# Interface edits in a nanobody against a Pseudomonas Arm DNA-binding domain-containing protein

The target was an Arm DNA-binding domain-containing protein from Pseudomonas.

Target sequence: MANITDKAMKAKPGQTHKWMSEVAIWGHGSLLARITPSGDRLFYFQYTNETGKRYALPIGTYGAGDDSATMTLSDARQRAMELASLHKTGIKNIREHLESKETARIAARNAELARLDAERATAETS

Starting nanobody, numbered sequentially along the chain: QVQLVESGGGLVQPGGSLRLSCAASGFILRYYVMAWFRQAPGKEREGVSWLNVFSGRTTYVDSVKDRFTISRHNANNTVYLQMNMLKPEDTAIYYCAAVYETLDGSYSQDDYYWGQGTQVTVSS

A model of the two together, with the target as the first chain:
Amino acid sequence: MANITDKAMKAKPGQTHKWMSEVAIWGHGSLLARITPSGDRLFYFQYTNETGKRYALPIGTYGAGDDSATMTLSDARQRAMELASLHKTGIKNIREHLESKETARIAARNAELARLDAERATAETS
Amino acid sequence: QVQLVESGGGLVQPGGSLRLSCAASGFILRYYVMAWFRQAPGKEREGVSWLNVFSGRTTYVDSVKDRFTISRHNANNTVYLQMNMLKPEDTAIYYCAAVYETLDGSYSQDDYYWGQGTQVTVSS
């Protein structure tokens, strides 16, 4: 399959969706790109989970990568490689894994903020 | 501990408007198609509107097209259904739902997460 290029990502939108792909790690996932008829240029990580079902996980929007709203093709390749490496270690349910990690991160942050608030309240009353 | 909580239902006269809200917690919304379904008395639950959060694409059934608008608010992880020009046949329990998108747009009903529903009644 042809690798994704910046020239291809910048192509004029057509009447139908244009899909492009390149393997990140053979057997462990691919970077997908999609140009919609409306002109959105989207990146996905394609993988197969433990049940054999195929998913396309949204990872970002193509652009200059100079803010958190967009990612360059190089950024997208790096992200796809990270997710494929994770898949290779045995974590096949990528979306669930990422959501579980985000939930744990939020809980840890909230616990830390509560601890700091308790310390501040104690200092103010002592 | 994912959760979808609907609000904004109520009684409204024909021709009126309501805005339904669906607060989502525990979701990374851009991984999902968010949807509104409804179930009228004695009928099967039916899809009404869909929002692919990542792409921004919206879809509506013909009976509500141009009257209903699905949208989201990034800052508060909330999906809305703006319902205008309401008719008595829009009377139903409205459910917020979320489903994982697949490449070919197919999904299993077992993959839906559901809210508890909010009643909308359109009556003079």

No binder was made or assayed; all structures and binding effects are predictions.

## CDR1 and the target helix

The first design introduced Ile28→Phe and Arg30→Gly, and predicted binding was far looser. In CDR1, Ile28 had rested against target helix residues Glu99 and Glu102, with a backbone hydrogen bond to Glu99. Phe28 only grazed Glu99, suggesting that the ring fitted poorly where a branched side chain had sat. Position 30 brushed target Pro58 before and after. The starting nanobody remained the current lead.

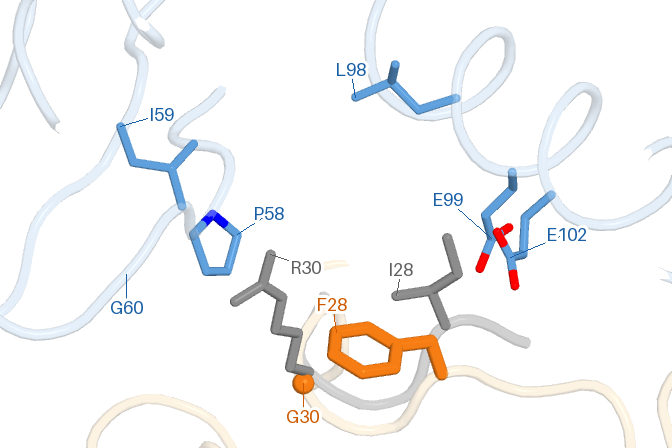
Ile28→Phe and Arg30→Gly near target Pro58, Glu99 and Glu102, with old side chains gray, new ones orange and target residues blue. The close-ups each come from a single predicted structure, whose polar contacts are dashed; the text goes by what most predictions agree on, which may be fewer bonds.

When Tyr31→Arg and Tyr32→Ile were put into the binder, predicted affinity fell sharply. Tyr31 had lain against target Leu57, Pro58, Arg95 and Glu99, and Tyr32 had hydrogen-bonded to Glu99. The variant could not be placed reliably. Losing both rings and bringing a positive charge near target Arg95 were plausible causes.

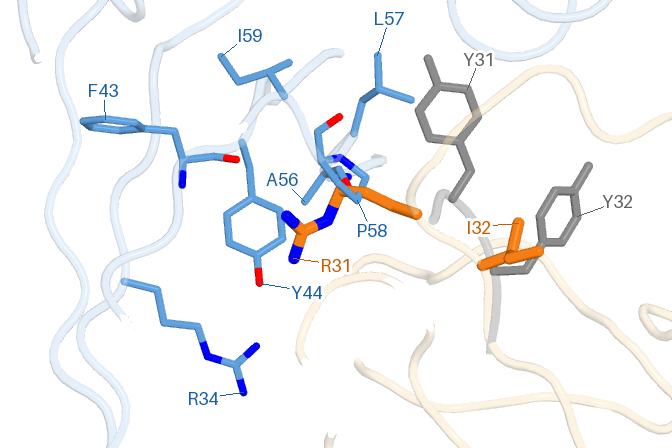
Tyr31→Arg and Tyr32→Ile overlaid on the earlier pose, near target Leu57 and Pro58.

## The target strands and surrounding binder loops

Ile28→Phe with Leu103→Asn gave a far worse predicted binder, with no dependable binding geometry. In CDR3, Leu103 had covered target strand residues Trp19, Leu32, Gln46 and Ala56. Polar asparagine probably suited this largely nonpolar patch poorly, although the edit at 28 could also have been responsible.

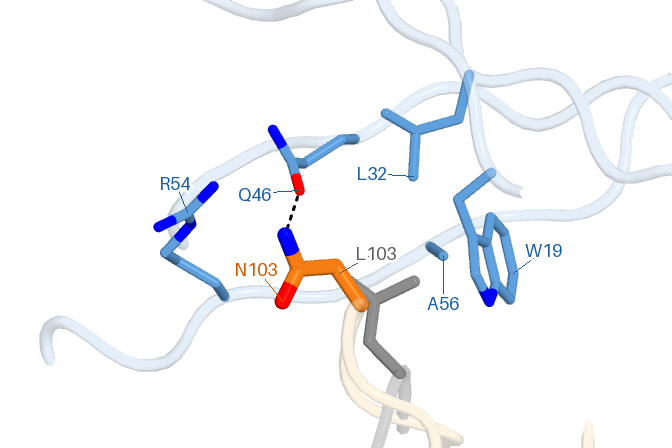
Leu103→Asn beside target Trp19, Leu32, Gln46 and Ala56.

Introducing Arg30→Gly, Phe54→Val, Tyr100→Phe and Ser108→Phe tightened predicted binding, and this design became the current lead. In CDR2, the smaller Val54 gave up the ring's contacts with target Leu42 and Tyr44, kept Pro58 and Gly60, and gained a backbone hydrogen bond to Thr61, perhaps by letting the loop approach more closely. Phe100 still met target Tyr55 and Arg95 but lost the hydrogen bond to Arg95. Gly30 remained marginal, and Phe108 had no stable partner.

Elsewhere, binder Ile28 reached target Leu98, binder Ser55 met target Asp40, and binder Arg57 hydrogen-bonded to the target's Ser38 backbone, while binder Tyr31 left target Pro58. No single edit could be credited.

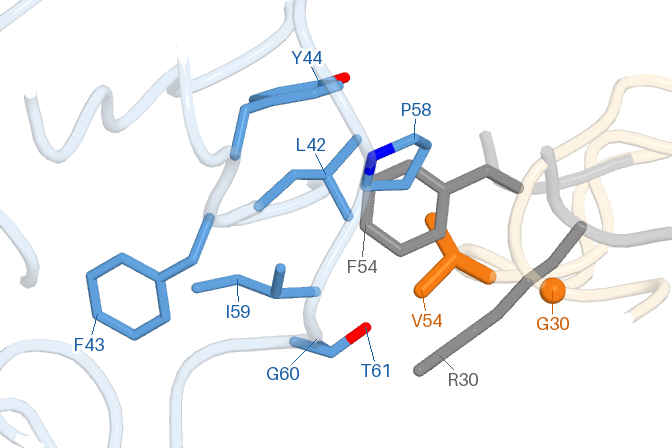
Phe54→Val and Arg30→Gly near target Tyr44, Pro58, Gly60 and Thr61.

When Gly26→Lys, Phe27→Trp, Gly30→Ile and Arg57→Pro were added, computed affinity dropped steeply and the placement became uncertain. The three CDR1 positions had made only glancing contact, whereas Arg57 had hydrogen-bonded to target Ser38 and formed a salt bridge with Asp40. Proline can supply neither side-chain interaction, and replacing two glycines may also have strained CDR1.

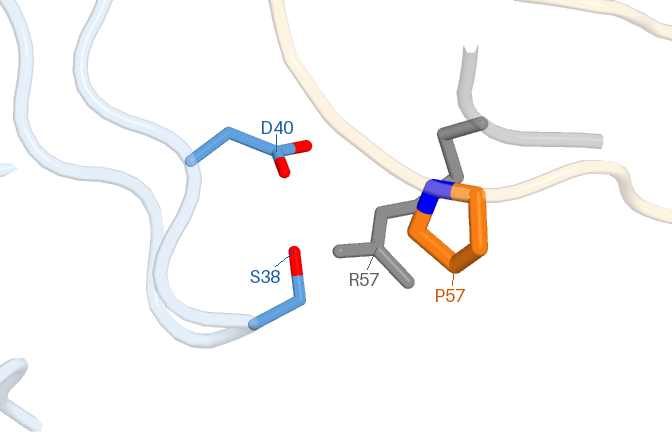
Arg57→Pro overlaid on the earlier pose, beside target Ser38 and Asp40.

Ile28→Phe, Tyr31→Leu, Val54→Phe and Phe100→Tyr made a much worse binder in the prediction, without a trustworthy pose. Ile28 and Tyr31 had both leaned on target Leu98 and Glu99, so reshaping them together may have spoiled the fit to the helix. The effects of reverting Val54, beside target Gly60, and Phe100, beside target Tyr55, could not be separated out.

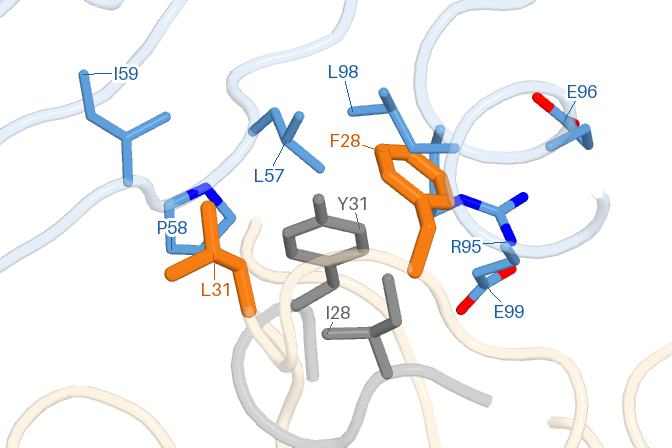
Tyr31→Leu and Ile28→Phe overlaid on the earlier pose, near target Leu57, Leu98 and Glu99.

## The CDR3 edge and the helix contacts

With Asn52→Thr and Asp111→Thr, modelled binding was tighter, and both edits entered the current lead. Position 52 made no lasting target contact in either form, and Thr111 gave up the aspartate's salt bridge to target Lys53. Binder Ser55 also lost target Asp40, and binder Leu103 lost target Ala56. These contacts did not explain the improvement.

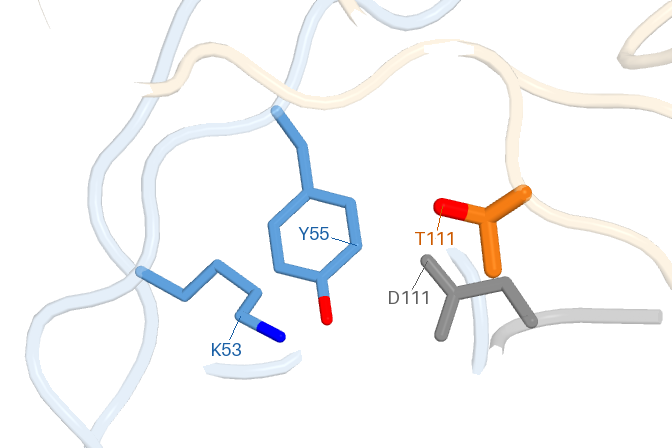
Asp111→Thr beside target Lys53 and Tyr55.

When Ile28→Tyr and Phe108→His were introduced, expected affinity fell greatly, and no reliable complex emerged. Ile28 had fitted against target Leu98, Glu99 and Glu102, while Phe108 had by now settled on target Trp19 and Ala56. A ring at 28 may have crowded the helix, and the more polar histidine may have weakened the hydrophobic contact at 108.

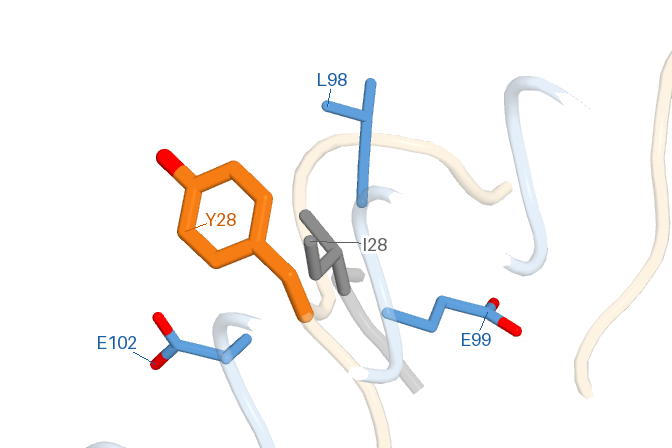
Ile28→Tyr beside target Leu98, Glu99 and Glu102.

## Between the target helix and strands

Tyr31→Leu with Val54→Phe yielded a far worse predicted binder. Leu31 retained target Leu57 and Glu99 but lost Arg95 and Leu98, apparently unable to span the surface that the ring had covered. Phe54 regained target Leu42 and Tyr44 while losing Gly60 and the backbone hydrogen bond to Thr61. Binder Arg57 also stopped resting against target Ser38.

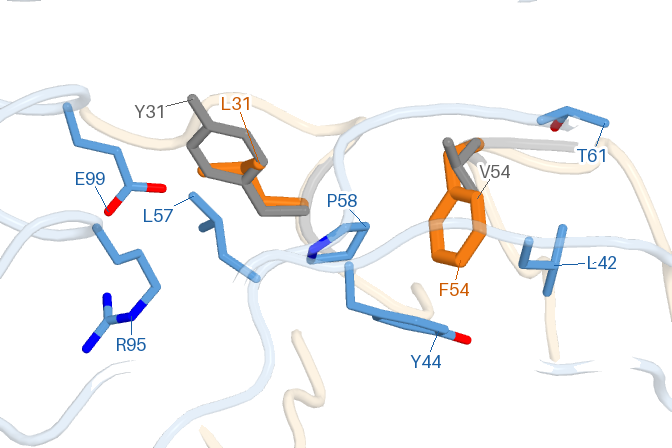
Tyr31→Leu and Val54→Phe among target Leu42, Tyr44, Leu57 and Glu99.

Introducing Tyr31→His and Gly105→Asp made computed binding much looser and left the pose unresolved. Histidine offered a smaller, more polar ring where Tyr31 had bridged target Leu57 and the helix. Gly105 had formed a backbone hydrogen bond to target Arg54, possibly in a conformation less accessible to aspartate.

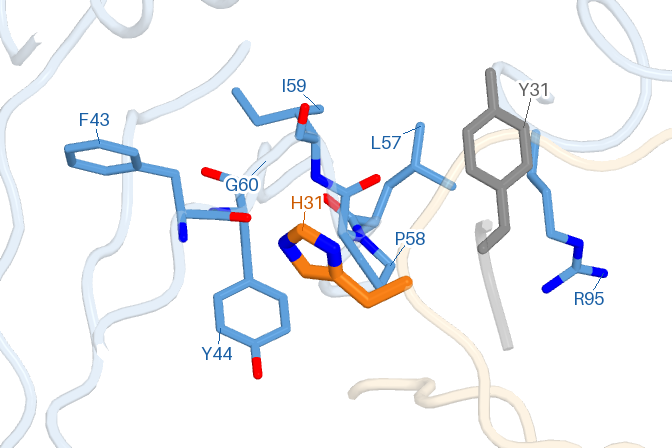
Tyr31→His overlaid on the earlier pose, near target Leu57, Pro58 and Arg95.

When Tyr31→Phe and Thr111→Asp were put in, predicted affinity rose, and this design became the current lead. Phe31 kept the tyrosine's contacts with target Leu57, Arg95, Leu98 and Glu99, so the hydroxyl appeared dispensable. A less polar ring may have sat more comfortably against the two leucines. The restored Asp111 had no persistent partner, although an indirect contribution could not be excluded.

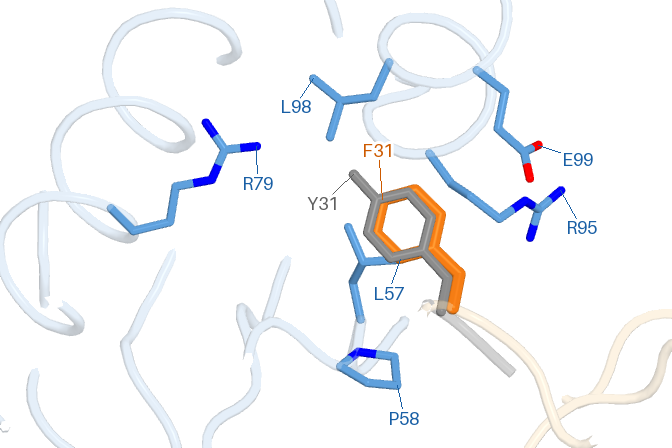
Tyr31→Phe among target Leu57, Arg95, Leu98 and Glu99.

## Polar and aromatic contacts of CDR1 and CDR3

Phe27→Leu, Tyr32→Phe, Glu101→Lys and Leu103→Met produced a far worse modelled binder, with no settled orientation. Glu101 had formed a salt bridge with target Arg34 and a hydrogen bond to Tyr44, so lysine probably introduced repulsion. Phe32 lacked the hydroxyl of Tyr32, which had hydrogen-bonded to target Arg95 and Glu99. Leu103 had touched target Trp19 and Tyr44, whereas Phe27 had been peripheral.

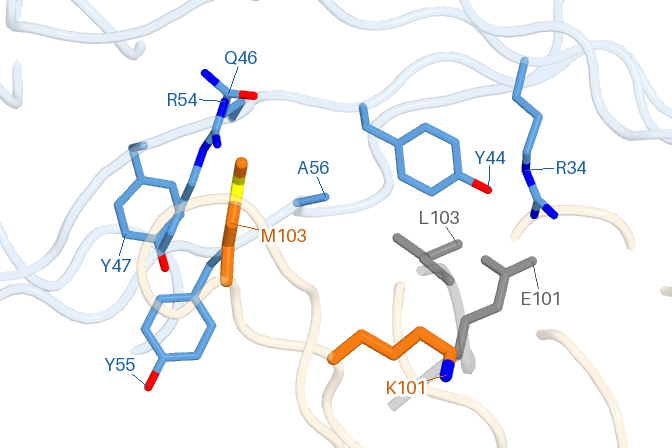
Leu103→Met and Glu101→Lys overlaid on the earlier pose, near target Arg34, Tyr44 and Gln46.

With Phe31→Leu, Tyr32→Ile, Asp104→Thr and Asp110→Trp, predicted binding was far looser and the complex poorly defined. Phe31, Tyr32 and Asp110 had all engaged target Arg95, through packing, a hydrogen bond and a salt bridge respectively. Replacing them together probably dismantled that cluster. Asp104 had only skimmed target Trp19.

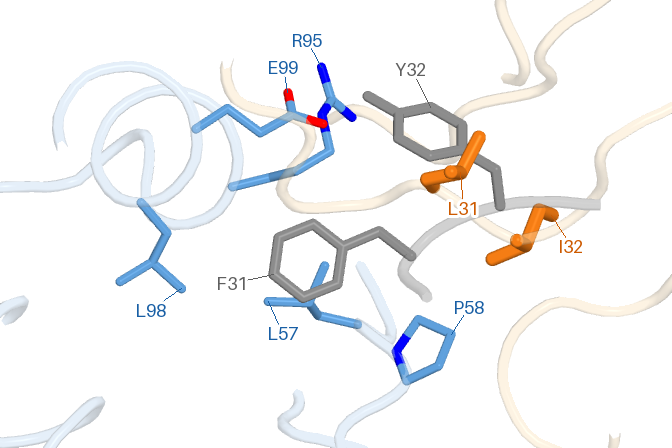
Phe31→Leu and Tyr32→Ile overlaid on the earlier pose, near target Leu57, Arg95 and Glu99.

When Glu101→Met and Asp110→Trp were introduced, computed affinity fell sharply, and the binder could not be positioned with confidence. The two carboxylates had paired with target Arg34 and Arg95 and hydrogen-bonded to target Tyr44 and Tyr55. CDR1 was unchanged, suggesting that at least one acid supplied something its hydrophobic replacement could not.

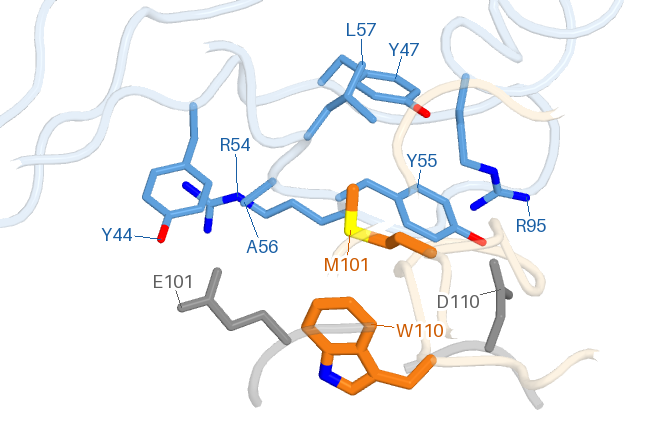
Glu101→Met and Asp110→Trp overlaid on the earlier pose, near target Tyr44, Tyr55 and Arg95.

Phe31→Ser with Tyr113→Trp gave a much worse predicted binder of uncertain pose. Serine was probably too small and polar to replace the ring between target Leu57 and Leu98. Tyr113 had scarcely reached target Arg95, though a bulkier tryptophan might have disturbed its neighbors.

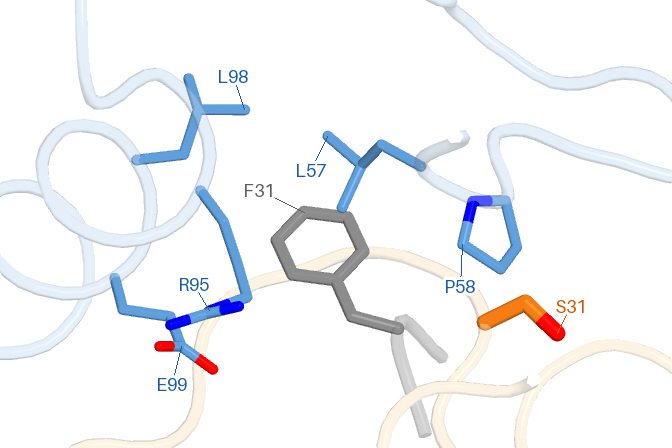
Phe31→Ser overlaid on the earlier pose, near target Leu57, Arg95 and Leu98.

## The whole interface

The best design was the one produced by Tyr31→Phe and Thr111→Asp, and it was predicted to bind far better than the starting nanobody. Its net edits were Arg30→Gly, Tyr31→Phe, Asn52→Thr, Phe54→Val, Tyr100→Phe and Ser108→Phe.

Final sequence: QVQLVESGGGLVQPGGSLRLSCAASGFILGFYVMAWFRQAPGKEREGVSWLTVVSGRTTYVDSVKDRFTISRHNANNTVYLQMNMLKPEDTAIYYCAAVFETLDGSYFQDDYYWGQGTQVTVSS

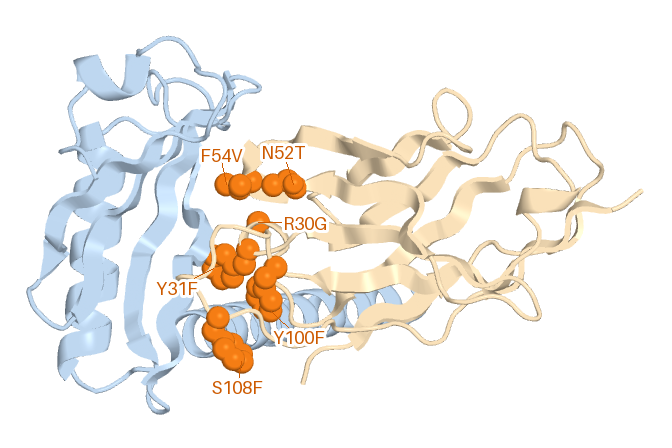
The final complex, with the target pale blue, the binder pale orange and side chains differing from the start as orange spheres.

Against the target helix, the predictions favored a branched aliphatic residue at binder position 28, a phenyl ring at 31 and a hydrogen-bonding tyrosine at 32. Along the strands, they favored compact Val54 beside target Pro58 and Gly60, and nonpolar or aromatic CDR3 side chains: Leu103 against target Trp19 and Tyr44, Tyr107 across target Leu32, Gln46 and Ala56, and Phe108 against target Lys53 and Tyr55. Complementary charges completed the interface, with binder Arg57, Glu101 and Asp110 facing target Asp40, Arg34 and Arg95 respectively, the last also flanked by binder Phe100.

The predictions disfavored designs with an aromatic ring at 28, a smaller or charged residue at 31, or replacements for Tyr32, Leu103 or those three charged binder residues. Because every design combined edits, these preferences remained inferences rather than isolated effects.